Client: The site in question has a helical tryptophan among aliphatic side chains, next to a stretch of strand. The target is an archaeal LEA type 2 family protein, possibly one domain of it, and the binder is a nanobody, numbered sequentially along its chain.

Target: MITGFSILNVEGKIDSSDALARQRFPRLNINIDKVSTAGAKLDVEYTFEADYHDGETKDSKRIGHIKLNGVVEVTESKDETTKVLEKWNKDHVLPINLAEEIINGLNFRCSATGTLVAYSLGLIPPLVISTTKIQEGPQNK

Starting nanobody: QVQLVESGGALVQPGGSLRLSCAASGFRARDYYMRWYRQAPGKEREWVAGMQGPHGLKSYEDSVKGRFTISRDDARNTVYLQMNSLKPEDTAVYYCNVLSDRNYWGQGTQVTVSS

Predicted complex (target, then binder):
């Protein structure tokens, strides 16, 4: 069970201000930096990144980036935290349901902080806002 | 029939860069745990980097953090390993791996870092 999300470091930088007008939606990445345990607690250290370029090819010019570091706290039984750490050390993967919860939680929390940093730098907010579609009548199932 | 085909290995000078590719077929790479391993002469195969799930939790072995980047192109069903600031100790055969119902391996691609 995820019991905490923290952002411990916030960075933002412009690499090329003359390319800002050509910026595209950033490439978003989540890295797992370290997995550790203390009894029934599992700490997952992470990095969230948004990388801004003026195009989509490998030759595109980097405009800037946003980088957030922090920790996801998971509380489970000691047996479960031991099993998760063992799988991580052996296969370098997290259980699928835990990985999905981490991704969804970090995208939510880091997009909010990333938006504040992006506005400060003239960058596109690192989030996707879903468009609500209003339908004309009830849909059958 | 699951297949993994690595490419992009070359001889480069120290400090140089390479991008390795792993073309996957028979499955969607985005649905599985995709990993890069390497094996130096006379050594055991070791894990280098991994990518888990559709939006990808990425992880790296300590000696390559900050220098190597794993990524995926879902349209091409291809996984990449961007290797920057290469060192002689990065010299190895690099293998692509998928962990699904069983382990599948590519044939490997040789990376040599030497002046």
């Amino acid at each position: 069970m995820i019991t905490g999300f923290s952002i411990l470091n916030v960075e933002g930088k412009i690499d090329s201000s003359d390319a800002l007008a050509r910026q595209r939606f950033p490439r978003l990445n989540i890295n797992i930096d370290k997995v550790s345990t203390a009894g029934a607690k599992l700490d997952v250290e992470y990095t969230f990144e948004a990388d801004y370029h003026d195009g989509e090819t490998k030759d595109s010019k980097r405009i800037g980036h946003i980088k957030l570091n922090g920790v996801v706290e998971v509380t489970e039984s000691k047996d479960e935290t031991t099993k998760v750490l063992e799988k991580w050390n052996k296969d370098h993967v997290l259980p699928i349901n835990l990985a999905e919860e981490i991704i969804n939680g970090l995208n939510f929390r880091c997009s909010a902080t990333g938006t504040l940093v992006a506005y400060s730098l003239g960058l596109i907010p690192p989030l996707v806002i879903s468009t609500t579609k209003i339908q004309e009548g009830p849909q059958n199932k | 029939q699951v297949q993994l085909v690595e490419s992009g290995g070359a001889l480069v000078q120290p400090g140089g860069s390479l991008r390795l590719s792993c073309a996957a077929s028979g499955f969607r790479a985005r649905d599985y745990y995709m990993r890069w391993y390497r094996q130096a002469p006379g050594k055991e195969r070791e894990w280098v980097a991994g990518m888990q799930g559709p939006h990808g939790l990425k992880s790296y072995e300590d000696s390559v953090k900050g220098r190597f980047t794993i990524s995926r192109d879902d349209a091409r069903n291809t996984v990449y390993l961007q290797m920057n600031s290469l060192k002689p100790e990065d010299t190895a055969v690099y293998y692509c791996n998928v962990l699904s119902d069983r382990n599948y391996w590519g044939q490997g691609t040789q990376v040599t870092v030497s002046s």

Consultant: Every effect on binding here is estimated from computed structures, and none has been tested by experiment. At the start, the binder's CDR2 runs along the target strand from N29 to D33 and reaches the tryptophan, W88. CDR1, CDR3 and framework residue W47 meet the target around D91, H92 and V93. Each variant is compared with the parent sequence, meaning the best design so far.

Client: What does L57N do in the binder's CDR2?

Consultant: Predicted binding is reduced. The leucine rests against target I30, I32, A99 and I103, a hydrophobic patch between strand and helix, whereas the asparagine variant has no reliable placement. A small polar amide probably covers those side chains poorly and is costly to take out of water.

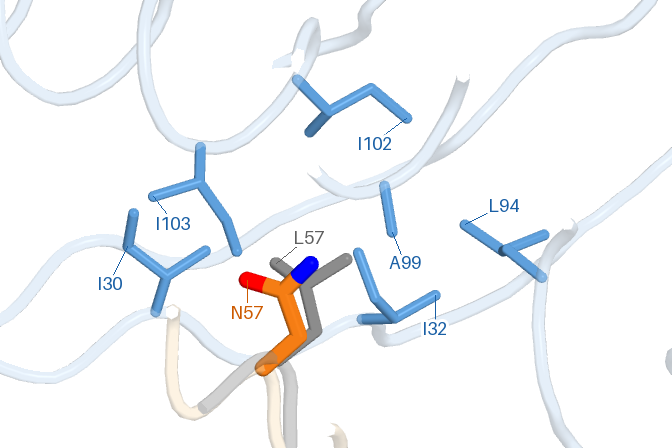
L57N overlaid on the parent pose near target I30, I32, A99 and I103, with the old side chain gray, the new one orange and target residues blue. The close-ups each come from a single predicted structure, whose polar contacts are dashed; some don't hold up in repeat predictions, and the text doesn't count them.

Client: And S59D, a little further along?

Consultant: This variant is less likely to bind, by the model. Binder S59 lies against target W88, and with aspartate the docking becomes uncertain. A likely cause is the negative charge, which would have to give up water beside a largely nonpolar ring.

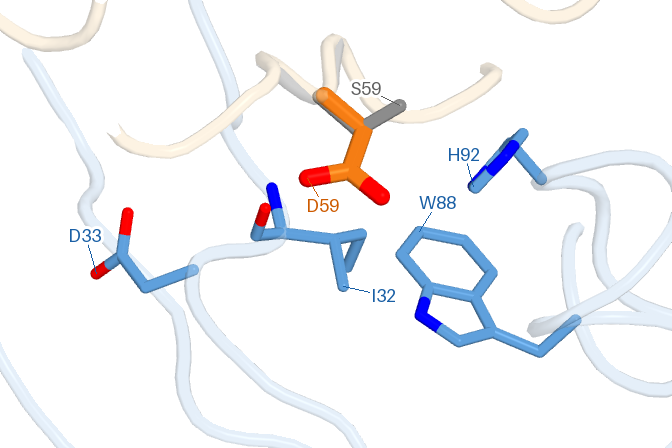
S59D on the parent pose, with target I32, D33, W88 and H92.

Client: How does L57W fare?

Consultant: It comes out behind in the prediction. Tryptophan is hydrophobic, yet no dependable arrangement replaces the leucine's fit against target I30, I32, A99 and I103. Its rigid double ring may be too wide for the space.

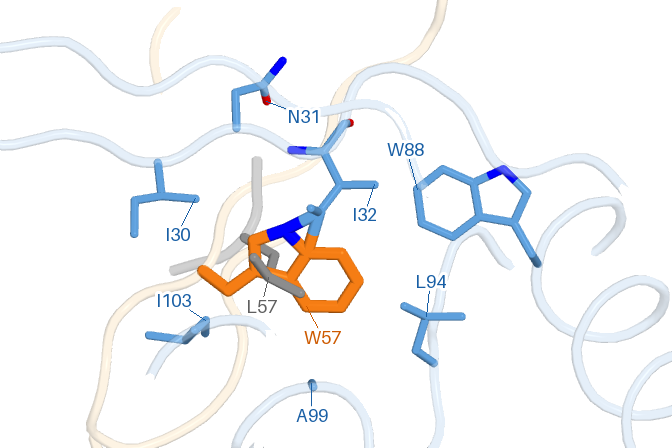
L57W among target I30, I32, W88, L94, A99 and I103.

Client: What about Q52W, also in CDR2?

Consultant: That substitution is expected to reduce affinity. The glutamine touches target V93 and hydrogen bonds to the backbone of L94. The variant cannot be placed with confidence, perhaps because a bulky indole cannot follow this target loop as a slender, flexible side chain can.

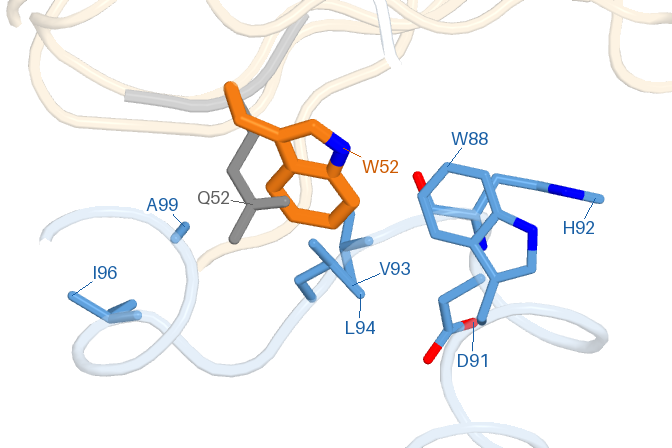
Q52W superimposed on the parent pose beside target H92, V93, L94 and I96.

Client: In CDR1, what happens with R35W?

Consultant: Modeled binding is reduced. Binder R35 donates a hydrogen bond to the backbone of target D91, and the tryptophan variant finds no well-defined pose. Arginine's reach and multiple donor groups suit a backbone carbonyl, and tryptophan probably cannot reproduce that geometry.

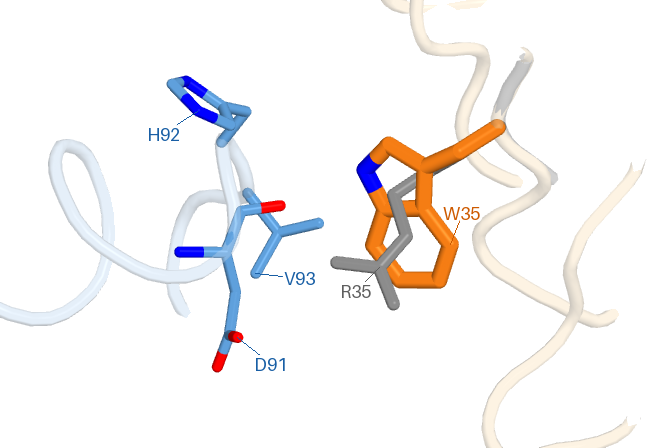
R35W on the parent pose, next to target D91, H92 and V93.

Client: Suppose L57I, K58G and D101E are made together.

Consultant: The combination falls behind in the prediction, and its position on the target is unclear. In the parent sequence, L57 sits on the hydrophobic patch, while K58 pairs its backbone with target I30 and I32, hydrogen bonds to N29 and touches N31. Binder D101 has no lasting contact. Glycine could loosen the paired strand, and isoleucine's branching could alter the packing, but the effects cannot be separated.

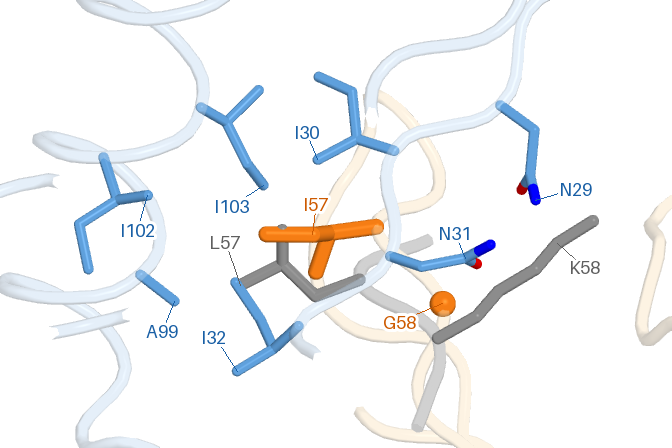
L57I and K58G with target N29, I30, N31, I32 and I103.

Client: What is the effect of S59R?

Consultant: By the model, binding becomes less likely. The serine's contact with target W88 gives way to an unresolved interface. Since aspartate also does poorly, the sign of the charge seems not to be the issue. This spot may tolerate neither charge nor added bulk.

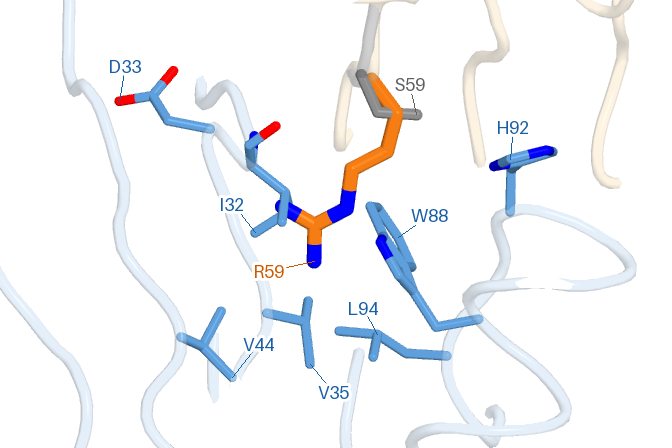
S59R overlaid on the parent pose near target I32, D33, W88 and H92.

Client: How about Y33P, S59I and L99F, one in each CDR?

Consultant: Together they are expected to reduce affinity. Binder Y33, S59 and L99 normally touch target V93, W88 and D91, respectively, and no convincing complex emerges once they change. Isoleucine might crowd W88, but this variant does not show which substitution is responsible.

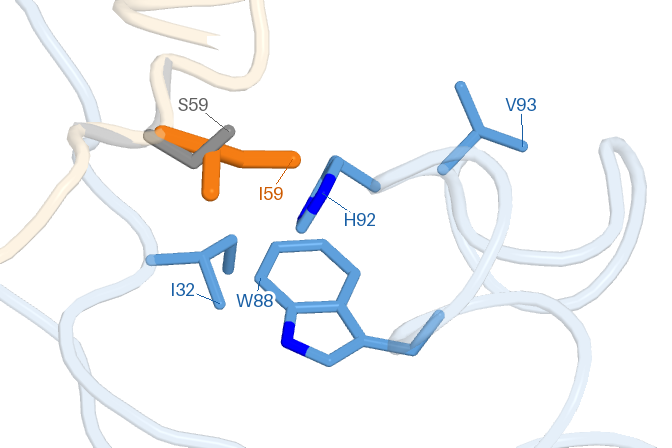
S59I on the parent pose, with target I32, W88, H92 and V93.

Client: And S59P alone?

Consultant: Predicted binding is reduced, and the model cannot settle where the nanobody sits. Proline is compact and uncharged, but it restricts the backbone and removes an amide hydrogen. Besides changing the contact with target W88, it may distort the strand pairing of neighboring binder K58.

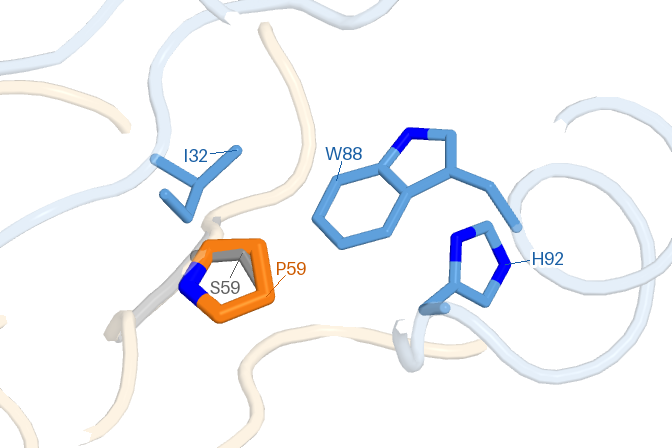
S59P superimposed on the parent pose beside target I32, W88 and H92.

Client: What do H55W, L57Y and S59I do as a set?

Consultant: That variant comes out behind in the prediction. In the parent sequence, H55 only grazes target I103, L57 covers the hydrophobic patch and S59 meets W88. Enlarging them all leaves no trustworthy pose. CDR2 may be overcrowded, though no single substitution can be blamed.

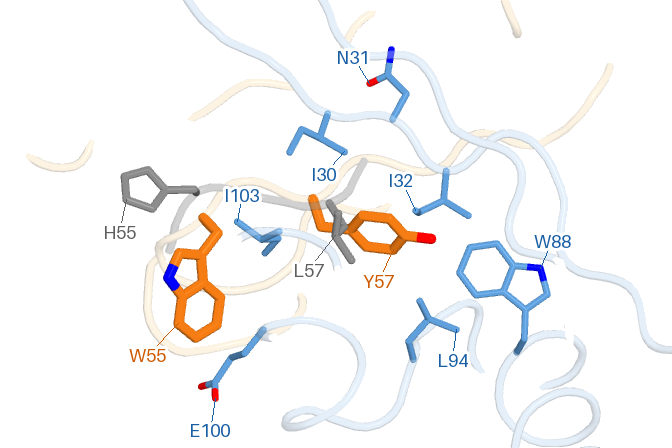
L57Y and H55W on the parent pose, near target I30, I32, L94, E100 and I103.

Client: What does L99F do by itself in CDR3?

Consultant: It makes the nanobody less likely to bind, by the model. The leucine leans on target D91, while the phenylalanine variant has no secure placement. A larger, flat ring may fit poorly against this polar end of the helix.

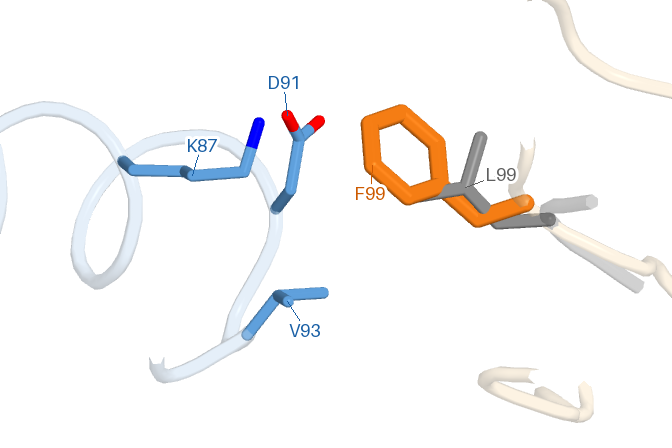
L99F with target K87, D91 and V93.

Client: And L99F combined with G56L and S59F?

Consultant: Predicted binding is again reduced, with the docking in doubt. Binder G56 originally just brushes target I30, with S59 against W88 and L99 against D91. L99F is unfavorable alone, so it could account for the result. The extra bulk in CDR2 does not rescue it and may add strain.

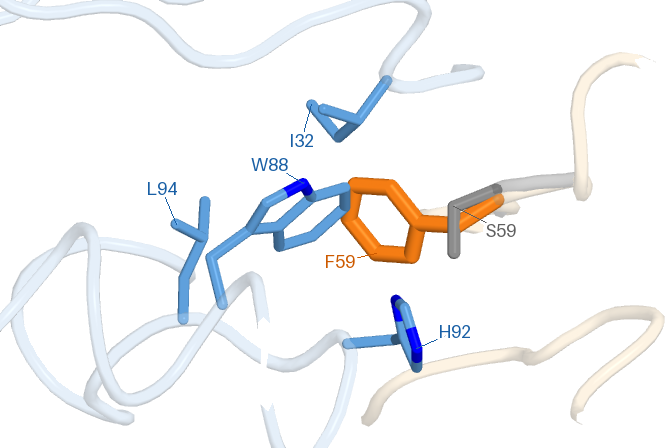
S59F overlaid on the parent pose among target I32, W88, H92 and L94.

Client: What about S100A in CDR3?

Consultant: Predicted binding is essentially unchanged. Neither serine nor alanine keeps a consistent contact with the target. The pose shifts and binder H55 settles against target I103, but without a clear benefit, so the starting design remains the parent sequence.

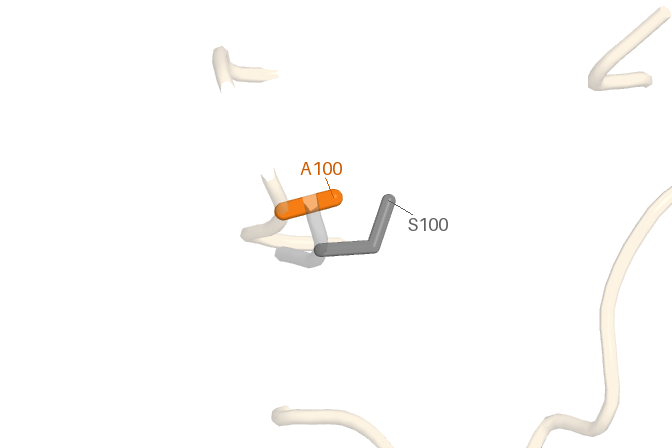
S100A, with no target residue close enough to be drawn.

Client: How does L57Y do on its own?

Consultant: It comes out far ahead in the prediction and becomes the parent sequence. The tyrosine keeps the packing against target I30, I32 and I103, gives up A99, and adds a hydrogen bond to the backbone of L94. Its ring appears to cover the patch while its hydroxyl reaches a polar partner, a combination that leucine, asparagine and tryptophan do not offer.

Meanwhile, binder Q52 loses its own bond to target L94, and binder K58 loses its contact with target N31. The glutamine's bond therefore looks dispensable here. The earlier setback with L57Y also seems to stem from its companions, H55W and S59I, or from how they combine with it.

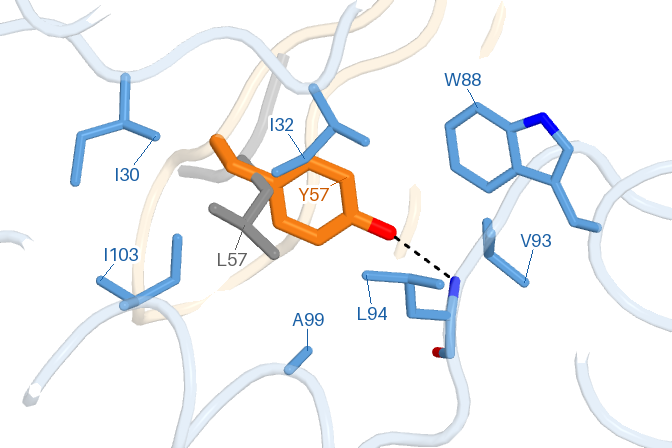
L57Y with target I30, I32, W88, L94 and I103.

Client: From there, what does Y57K do?

Consultant: It is expected to reduce affinity sharply. The tyrosine's packing and its bond to target L94 are replaced by no credible binding mode. Lysine is long and can donate hydrogen bonds, but it lacks the ring and would probably bury a charge among the target's isoleucines. Y57 stays.

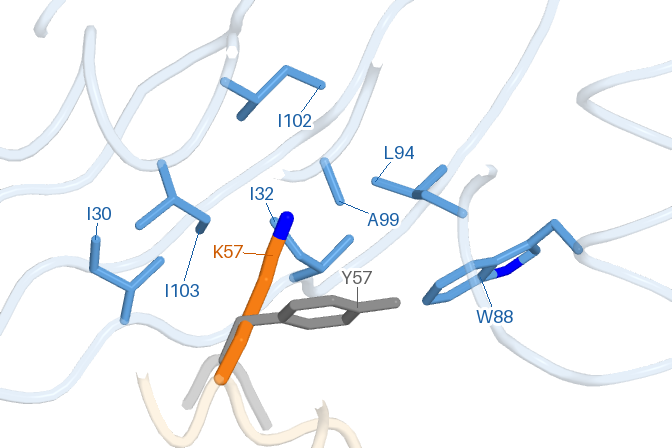
Y57K on the parent pose, near target I30, I32, L94 and I103.

Client: What happens with Y33P as a single substitution?

Consultant: Predicted binding is improved, and P33 is carried forward with Y57. Proline touches target V93 just as tyrosine does, so the contacts do not explain the gain. It may stiffen CDR1 or fit more compactly against the target loop. Its earlier appearance, with S59I and L99F on a different parent sequence, is a poor guide to its effect here.

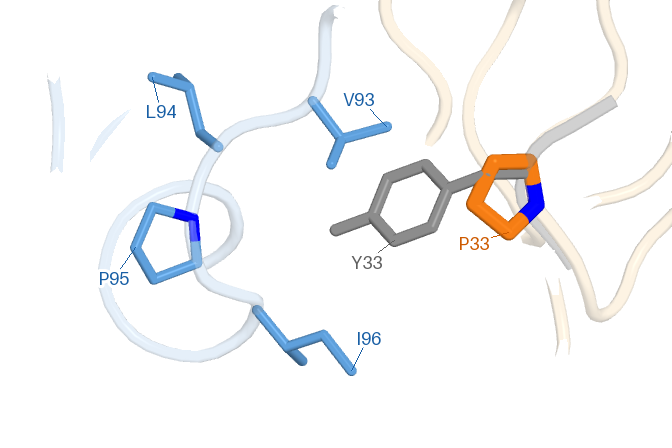
Y33P beside target V93, L94, P95 and I96.

Client: And Y32E, P54K and H55L together?

Consultant: This variant is more likely to bind, by the model, and all three substitutions are kept. Where binder H55 only skims target I103, L55 lies against I96, A99, E100 and I103, extending the interface along the helix. A contact between binder Y57 and target W88 drops away. Binder positions 32 and 54 make no sustained contact before or after. Leucine's fit to that mostly nonpolar surface is a plausible explanation, but no variant isolates it.

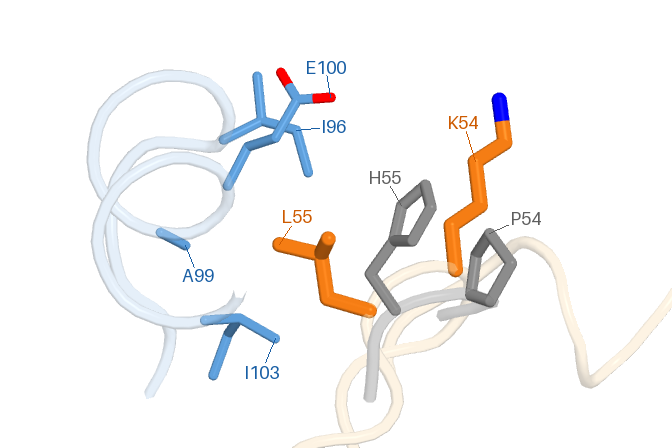
H55L and P54K with target I96, A99, E100 and I103.

Client: Which design is best overall?

Consultant: The one carrying Y32E, Y33P, P54K, H55L and L57Y. It comes out far ahead of the start in the prediction, with a confidently modeled interface.

Final nanobody: QVQLVESGGALVQPGGSLRLSCAASGFRARDEPMRWYRQAPGKEREWVAGMQGKLGYKSYEDSVKGRFTISRDDARNTVYLQMNSLKPEDTAVYYCNVLSDRNYWGQGTQVTVSS

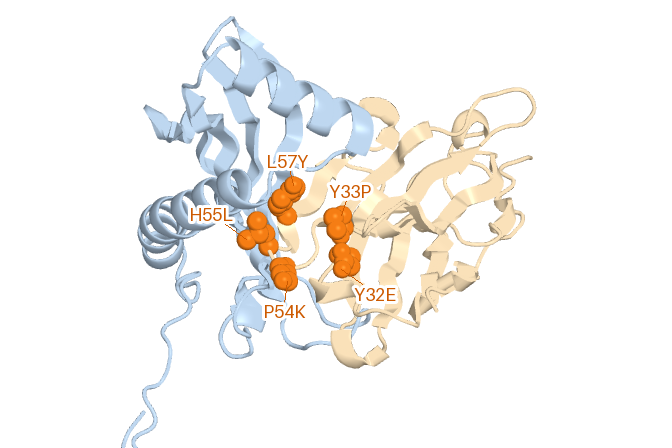
The whole final complex, with the target pale blue, the binder pale orange and the side chains that differ from the start as orange spheres.

Client: So what does this target want from a binder?

Consultant: The predictions favor a CDR2 that pairs its backbone with target I30 and I32 through K58 and covers the adjoining hydrophobic patch. At binder position 57 they prefer tyrosine, for its ring and its hydrogen bond to the target's L94 backbone. Leucine at 55 appears to suit the helix from I96 to I103, though its evidence is shared with E32 and K54. Position 59 does best as a small, neutral serine against target W88.

Around that core, the favored design has proline at 33 against target V93, arginine at 35 bonding to the backbone of D91, and leucine at 99 resting on that same aspartate. Framework W47 meets target H92 and K65 bonds to the backbone of target D33, although no variant tests either.

The predictions argue against asparagine, lysine or tryptophan at binder position 57, charge or proline at 59, tryptophan at 35 or 52, and phenylalanine at 99. Hydrophobic bulk alone does not seem to be enough: the favored side chains match the shape of the surface and keep the target's backbone supplied with hydrogen bond partners.